Side-chain chemistry at an antibody interface with a Devosia DUF6894 protein

A surface that mixes oily and charged side chains poses a chemical dilemma: a binder gains by shielding the former from water, but pays for burying the latter without a partner. The site considered here, on a DUF6894 domain-containing protein from Devosia, was such a mixture, spread over strand, helix and loop. All structures were computed, and the binding outcomes were inferred from those models rather than measured.

The target sequence, possibly one domain of the protein, was: MPTYYFNVRQVNGTTTNETYAAEFADDEAARQEAGVAIAEMGRDTASLVGAMEFEVVVTTMNGHEIARRWARFVADDYR

The starting antibody Fv was: VH: EVQLQESGPSLVKPSQTLSLTCSVTGDLIAFYEWSWIRKFPGNKLEYMGYISLIGLTGYHPSLKSRISITRDTSKNQYYLQLNSVTTEDTATYYCARNDLEYWGQGTSVTVSS VL: DIVLTQSPATLSVTPGDSVSLSCRASQSISDNLHWYQQKSHESPRLLIKYASELASGIPSRFSGSGSGTDFTLSINSVETEDFGMYFCQQSGTRPYTFGGGTKLEIK

The two are predicted to dock like this:
């Protein structure tokens, strides 16, 4: 199975940026995983107040970018 | 104030699967990377692997065929599964945030007939 | 994998002595080297991060130095509470690895 690289950037008061390697059957499977990742990160912000930004970039072993998923979540409580 | 606590069996028979749980308070596990480390008799530490904030994993090469790290963000827990254990897997197992600043207190696991 | 070699394996000292512990990496890891203390029946405790940065709450008698492949943890005037195991750990390449440890024991 081909290897894909997932660069994950998270901004929540601080910025984190890490790259993870994983194997998938093909490009479409890797693209779908990036979409799932962004959706799950959004679900997991449900208990937070403030703004969060997430970005997942998927590249092949040859360095070709095949997907980019980006989201910003904002939760404001009003008194 | 981040706290981690390991739980699971203290005795496992050879060829069985070792399953451990790490319960986390003080941080939401969805926003950090989490790891498992073990200490063998003789005070040797082995970094076993991690689970990333997007659920992707990375494992020590010697364990890759038989290790699984998973998580449940709704329970704020992550898990270790080590298949086909032998007596060489006898160790104290630690969960830790992946920057290795916060550790659980450790759980002793013996693999014996 | 990056191999970290710690020396000596055991270091016997009297309280008040000053000591240095060595960690050597099999390839350059820049400053991505961290030091931990582990006492009996306790979890590891972070002492030094990024080769030389003292972790929060750690006494100033601990210090770290080095970069690339050669790293040193120094303890100026060892106290009785300092006896135990010391490990180095690298974060330059995934997965992280630990050194074999140095036991600091009372002479």
């Amino acid at each position: 199975m081909p290897t894909y690289y997932f660069n994950v950037r998270q901004v929540n008061g601080t910025t984190t940026n890490e790259t993870y390697a994983a194997e998938f059957a093909d490009d479409e499977a890797a693209r779908q995983e990036a979409g799932v990742a962004i959706a799950e990160m959004g679900r997991d912000t449900a208990s937070l107040v403030g703004a969060m930004e997430f970005e997942v970039v998927v590249t092949t072993m040859n360095g070709h970018e095949i997907a980019r998923r980006w989201a910003r979540f904002v939760a404001d409580d009003y008194r | 104030e981040v706290q981690l606590q390991e739980s699971g069996p203290s005795l496992v028979k050879p060829s069985q699967t070792l399953s451990l749980t790490c319960s986390v308070t003080g941080d939401l596990i969805a926003f950090y990377e989490w790891s498992w480390i073990r200490k063998f008799p003789g005070n040797k530490l082995e970094y076993m692997g991690y689970i990333s904030l997007i659920g992707l994993t990375g494992y020590h090469p010697s364990l890759k065929s038989r290790i699984s790290i998973t998580r449940d963000t709704s329970k704020n827990q992550y898990y270790l599964q080590l298949n086909s254990v032998t007596t060489e897997d006898t160790a104290t197992y630690y969960c830790a945030r992946n920057d290795l600043e916060y550790w659980g207190q450790g759980t002793s696991v013996t693999v014996s007939s | 994998d990056i191999v970290l070699t710690q020396s000596p394996a055991t270091l016997s000292v009297t309280p008040g002595d000053s000591v240095s512990l060595s960690c050597r990496a099999s390839q350059s890891i820049s400053d991505n080297l961290h030091w931990y203390q582990q006492k009996s029946h306790e979890s590891p405790r972070l002492l030094i991060k990024y080769a030389s940065e003292l972790a929060s709450g750690i006494p100033s008698r601990f210090s770290g130095s080095g970069s690339g492949t050669d790293f040193t943890l120094s303890i100026n005037s060892v106290e009785t509470e300092d006896f135990g195991m010391y490990f180095c750990q690298q974060s330059g390449t995934r997965p992280y690895t630990f050194g074999g440890g140095t036991k600091l024991e009372i002479k």

Numbering runs sequentially along each chain, not by an antibody convention. Binder residues are marked heavy-chain or light-chain, and their contact partners always belong to the target.

Round 1. Given heavy-chain p.Leu53Pro, the variant was expected to surpass the starting design in binding. The starting Fv had no reliable placement on the target, whereas Pro53, in CDR-H2, lay against the strand residue Tyr20. Proline restricts the backbone and may have held the loop in a suitable shape. The mutation was carried forward.

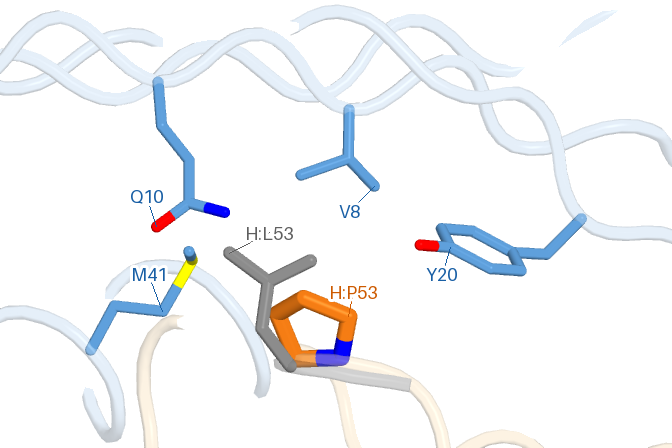
Heavy-chain p.Leu53Pro near target Val8, Gln10, Tyr20 and Met41, with the old side chain gray, the new one orange and target residues blue. The close-ups each come from a single predicted structure, whose polar contacts are dashed; the text follows the consensus of the predictions, so the two can differ.

Round 2. Heavy-chain p.Phe31Tyr + light-chain p.Arg94Asp yielded a binder predicted to grip far less firmly than the best design so far, with no dependable pose. Phe31, in CDR-H1, had nestled among Asp44, Thr45, Leu48, Met52 and Phe54 and made a backbone hydrogen bond with Gln10. Arg94, in CDR-L3, had formed a salt bridge with Glu18. A hydroxyl in a largely apolar pocket and an acid facing an acid were both plausible liabilities.

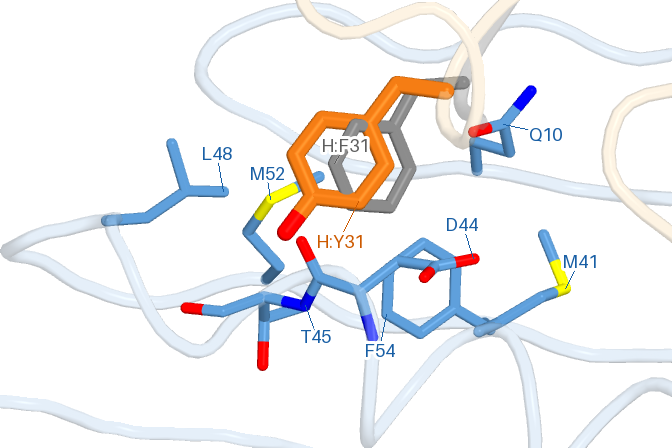
Heavy-chain p.Phe31Tyr, overlaid on the earlier pose, among target Gln10, Leu48, Met52 and Phe54.

Round 3. The heavy-chain p.Ser52Ala + p.Leu56Lys variant was predicted to bind far worse and could not be placed with confidence. In CDR-H2, Ser52 had touched Tyr20, while Leu56 had covered Phe6 and Ala22. Lysine would bring a charge onto that apolar strand surface, although the loss of the serine hydroxyl may also have mattered.

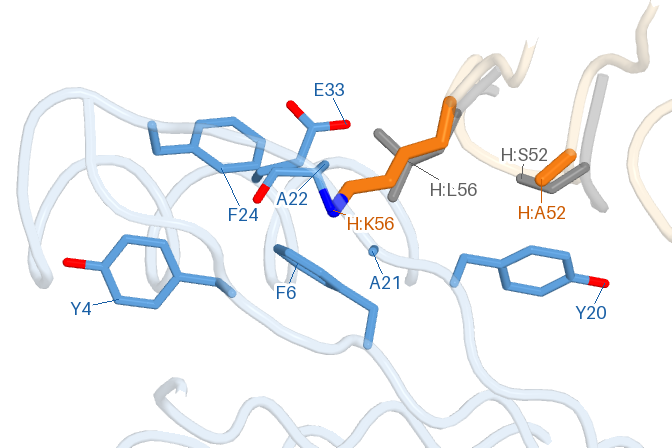
Heavy-chain p.Ser52Ala + p.Leu56Lys, overlaid on the earlier pose, near target Phe6, Tyr20 and Ala22.

Round 4. Heavy-chain p.Leu28Ala + p.Tyr50Asn impaired predicted binding. Leu28, in CDR-H1, had rested on the loop residue Leu48, and Tyr50, in CDR-H2, on Tyr20. Neither smaller replacement kept a steady contact, and the salt bridge from light-chain Arg94 to Glu18 also disappeared.

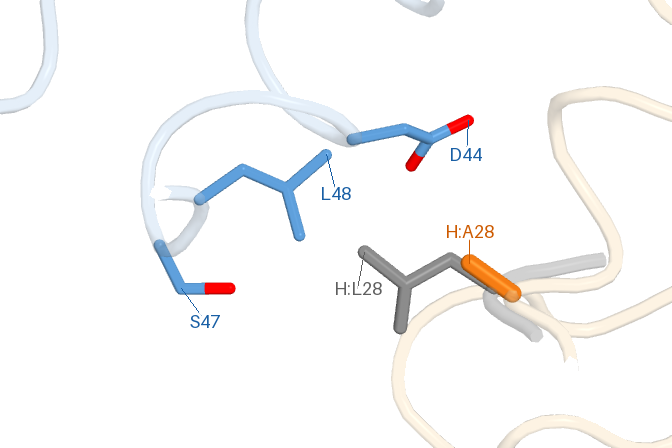
Heavy-chain p.Leu28Ala beside target Asp44, Ser47 and Leu48.

Round 5. With heavy-chain p.Ala30Val + p.Ile54His, the binder was expected to grip far worse, and its position became uncertain. Ala30, in CDR-H1, had met Asp44 on the helix, while Ile54, in CDR-H2, had lodged between the strand residues Phe6 and Val8 and the helical Ala37. A polar imidazole seemed ill suited to that recess, but the two mutations were not separated.

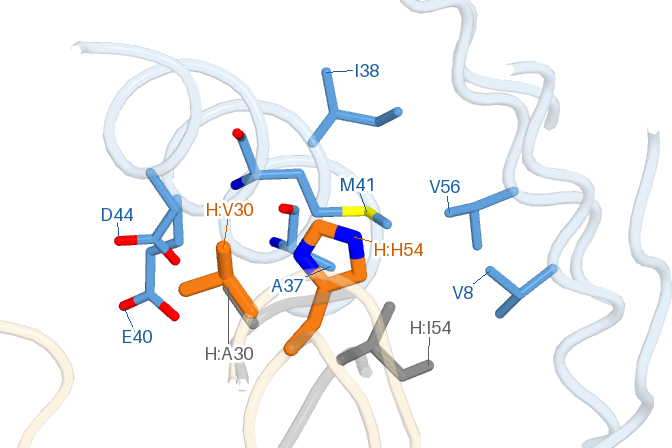
Heavy-chain p.Ala30Val + p.Ile54His, overlaid on the earlier pose, near target Val8, Ala37 and Asp44.

Round 6. Relative to the best design so far, heavy-chain p.Ser52Asp greatly weakened the predicted association. No credible pose remained. Serine had fitted against Tyr20, where a larger, charged side chain probably lacked room or a compensating partner.

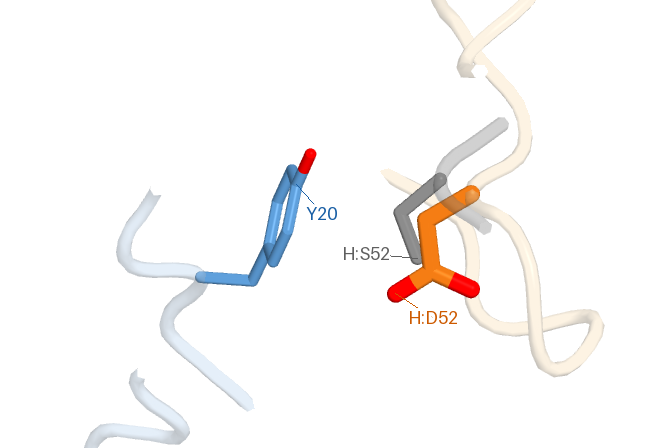
Heavy-chain p.Ser52Asp, overlaid on the earlier pose, beside target Tyr20.

Round 7. Given heavy-chain p.Leu28Pro, the variant was expected roughly to equal the best design so far, which was retained. Proline gave up the contact with Leu48 at no evident cost. This suggested that heavy-chain Asn50 had been the greater burden in round 4, although alanine and proline need not behave alike.

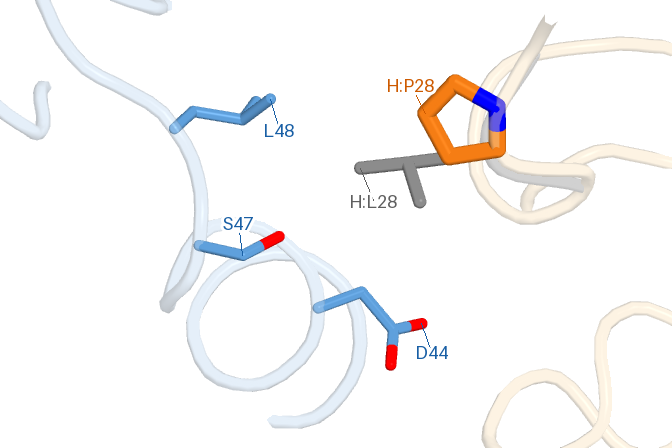
Heavy-chain p.Leu28Pro near target Asp44, Ser47 and Leu48.

Round 8. Heavy-chain p.Pro53Asn yielded a binder modelled as gripping less firmly. Asparagine left Tyr20, hydrogen-bonded to Gln10 and touched Met41, while heavy-chain Phe31 gained packing against Gln10. These additions apparently did not repay the loss of proline's rigidity or of its fit against the aromatic ring.

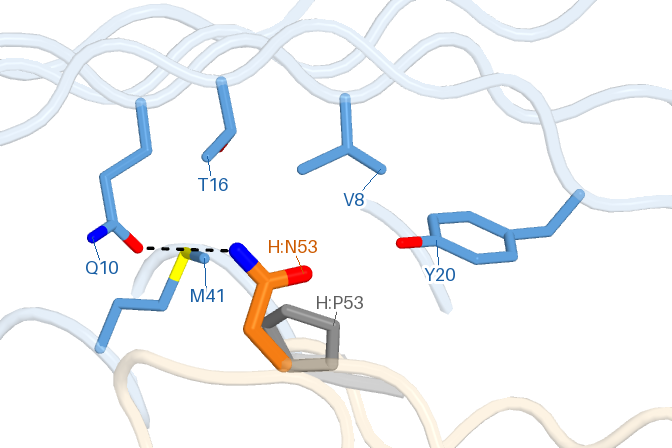
Heavy-chain p.Pro53Asn among target Gln10, Tyr20 and Met41.

Round 9. The heavy-chain p.Ala30Thr variant was predicted to bind about as well and was not adopted. Threonine kept the contact with Asp44, added a hydrogen bond to it and reached Met41. However, heavy-chain Thr73 lost its own hydrogen bond and packing with Asp44, and heavy-chain Leu28 left Leu48, so gains and losses may have cancelled.

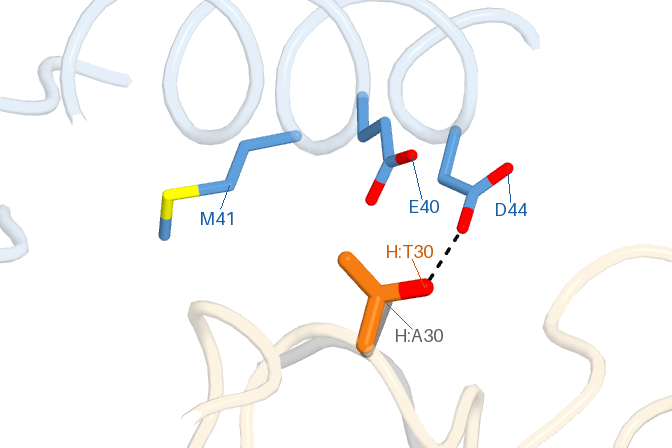
Heavy-chain p.Ala30Thr facing target Glu40, Met41 and Asp44.

Round 10. Heavy-chain p.Ile54Val was computed to impair binding. Valine, one carbon smaller, retained Val8 and Ala37 and picked up Met41 but no longer reached Phe6; heavy-chain Phe31 also slipped off Asp44. The recess evidently called for sufficient length as well as apolar character.

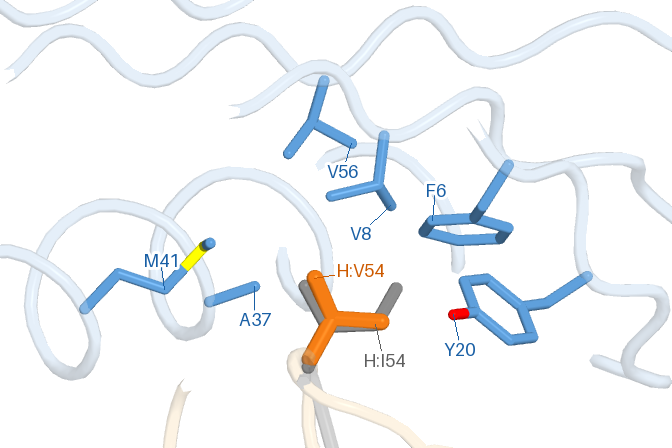
Heavy-chain p.Ile54Val among target Phe6, Val8, Ala37 and Met41.

Round 11. With heavy-chain p.Phe31Leu + p.Leu56Asn, the predicted grip was far worse, and no convincing arrangement emerged. Leucine would fill less of the pocket by Met52 and Phe54 than the aromatic ring had, and asparagine would set a polar amide over Phe6 and Ala22. Either could have been responsible.

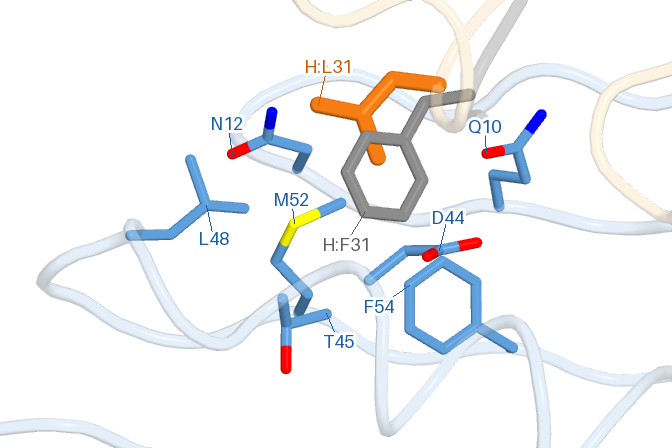
Heavy-chain p.Phe31Leu, overlaid on the earlier pose, near target Leu48, Met52 and Phe54.

Round 12. Heavy-chain p.Tyr50Phe + p.Leu56Tyr sharply weakened the modelled association and left the pose in doubt. The first mutation removed a hydroxyl beside Tyr20, and the second put a bulky phenol where leucine had met Phe6 and Ala22. Crowding was a possible explanation, but every replacement of Leu56 had come with a second mutation.

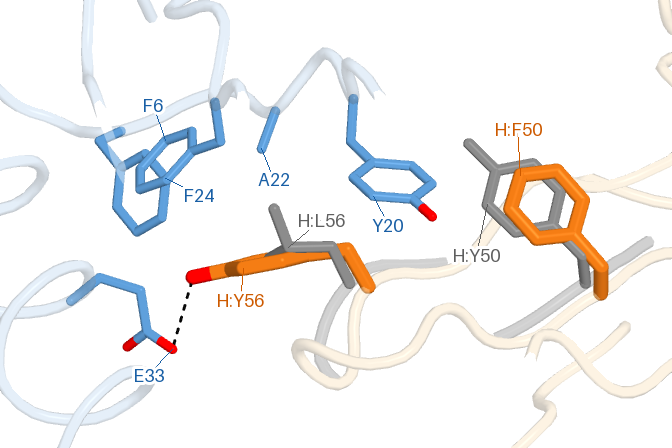
Heavy-chain p.Tyr50Phe + p.Leu56Tyr near target Phe6, Tyr20 and Ala22.

Round 13. Given heavy-chain p.Ser52Asn, the variant was expected to fall far short of the best design so far, and it lacked a trustworthy pose. Because the neutral amide fared like aspartate, charge alone could not explain round 6. The space beside Tyr20 more likely required serine's small size, and perhaps its hydroxyl.

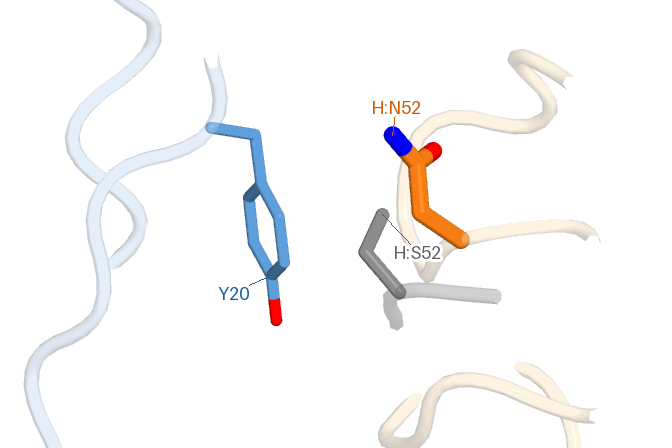
Heavy-chain p.Ser52Asn beside target Tyr20.

Round 14. Heavy-chain p.Tyr50Pro yielded a binder predicted to hold the target less firmly, with no well-defined placement. Proline removed the aromatic ring that had met Tyr20 and may also have distorted the backbone at the base of CDR-H2.

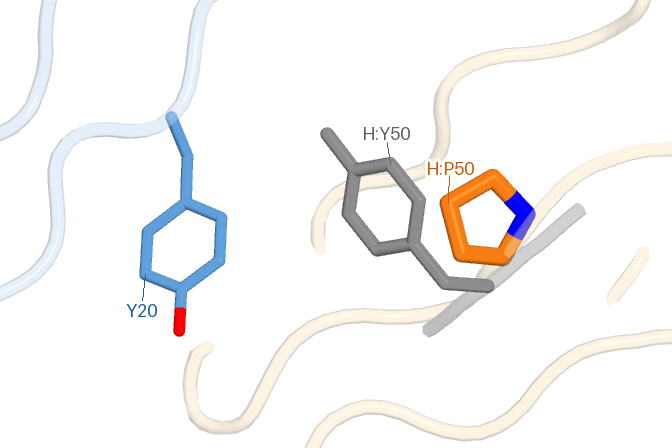
Heavy-chain p.Tyr50Pro near target Tyr20.

Round 15. The heavy-chain p.Phe31Tyr variant was predicted to bind worse. One added hydroxyl sufficed to unsettle the pose, presumably because the pocket lined by Leu48, Met52 and Phe54 could not accommodate it. The decline was smaller than in round 2, implying that light-chain Asp94 had done additional harm there.

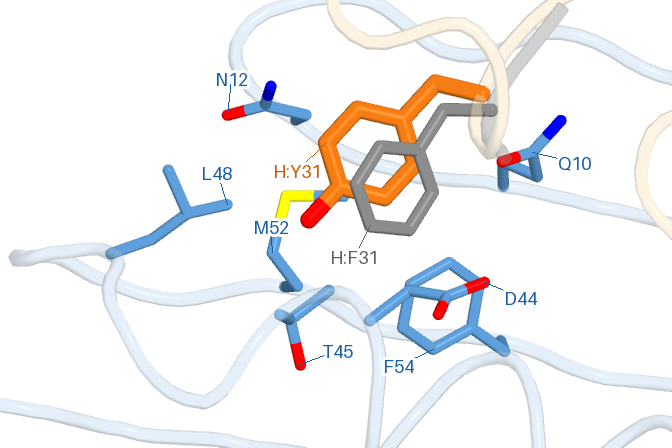
Heavy-chain p.Phe31Tyr among target Gln10, Leu48, Met52 and Phe54.

Round 16. Heavy-chain p.Ala30Arg improved predicted binding and was carried forward. Where alanine had touched only Asp44, arginine lay along Glu40, Met41 and Asp44 and formed salt bridges with both acids. This pairing apparently outweighed the nearby like charge of target Arg43 and the loss of packing between heavy-chain Thr73 and Asp44.

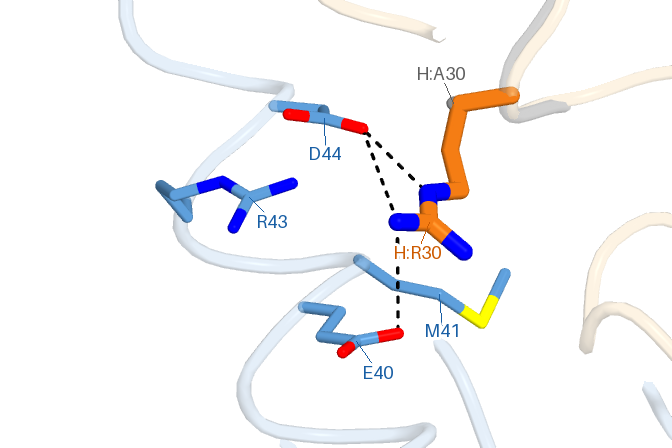
Heavy-chain p.Ala30Arg alongside target Glu40, Met41, Arg43 and Asp44.

Round 17. With heavy-chain p.Arg30Ser + p.Tyr50Trp, the binder was expected to grip far worse than the best design so far. Serine touched and hydrogen-bonded to Asp44 but surrendered both salt bridges, and heavy-chain Phe31 lost contact with Asp44. Tryptophan still leaned on Tyr20. The missing charge probably contributed, though a cost from the larger ring could not be excluded.

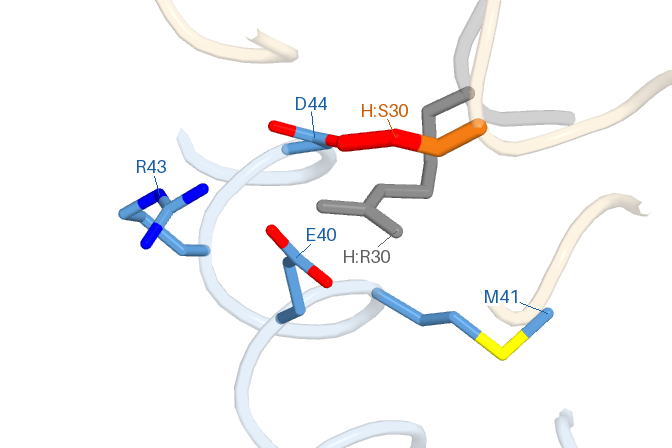
Heavy-chain p.Arg30Ser facing target Glu40, Met41, Arg43 and Asp44.

Round 18. Relative to the best design so far, heavy-chain p.Asn98Lys + p.Asp99Pro strengthened the predicted association, and both were kept. Neither original CDR-H3 residue had made steady contact. Lys98 now joined light-chain Arg94 in pairing with Glu18, while Pro99 stayed clear of the target. The new salt bridge offered one explanation, but removing an acid or stiffening the loop may also have helped.

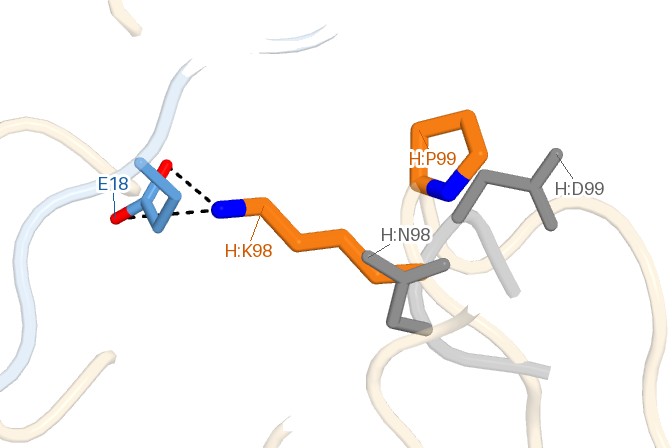
Heavy-chain p.Asn98Lys + p.Asp99Pro near target Glu18.

The best design overall carried heavy-chain p.Ala30Arg + p.Leu53Pro + p.Asn98Lys + p.Asp99Pro. It was predicted to bind far better than the starting Fv, with moderate confidence in the modelled interface.

Its sequence was: VH: EVQLQESGPSLVKPSQTLSLTCSVTGDLIRFYEWSWIRKFPGNKLEYMGYISPIGLTGYHPSLKSRISITRDTSKNQYYLQLNSVTTEDTATYYCARKPLEYWGQGTSVTVSS VL: DIVLTQSPATLSVTPGDSVSLSCRASQSISDNLHWYQQKSHESPRLLIKYASELASGIPSRFSGSGSGTDFTLSINSVETEDFGMYFCQQSGTRPYTFGGGTKLEIK

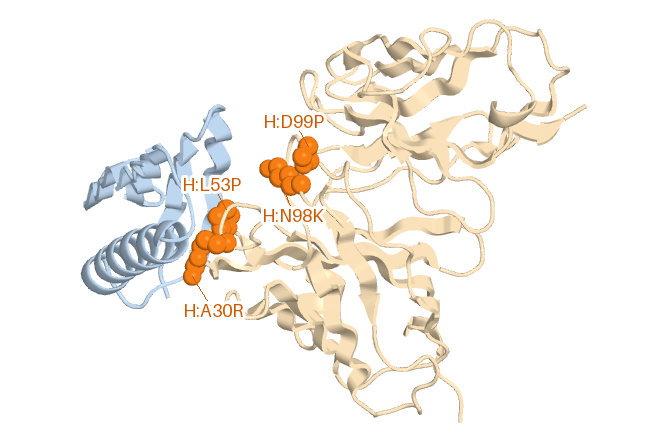
The final complex, with the target pale blue, the binder pale orange and side chains that differ from the start as orange spheres.

The predictions favored a closely fitted apolar core flanked by positive charges. On the heavy chain, this meant phenylalanine at 31 for the pocket by Met52 and Phe54, isoleucine at 54 between Phe6, Val8 and Ala37, and probably leucine at 56 over Phe6 and Ala22. Target Tyr20 was best met by aromatic Tyr50, small Ser52 and rigid Pro53, all heavy-chain; it also hydrogen-bonded to heavy-chain Glu33, which was never varied and sat near the like charge of Glu18. Among the target's acids, Glu40 and Asp44 were paired with heavy-chain Arg30, and Glu18 with heavy-chain Lys98 and light-chain Arg94. Heavy-chain position 28 appeared more forgiving. The models argued against enlarging heavy-chain Ser52, shortening heavy-chain Ile54, adding polar groups to the apolar core and, less directly, presenting another acid to Glu18.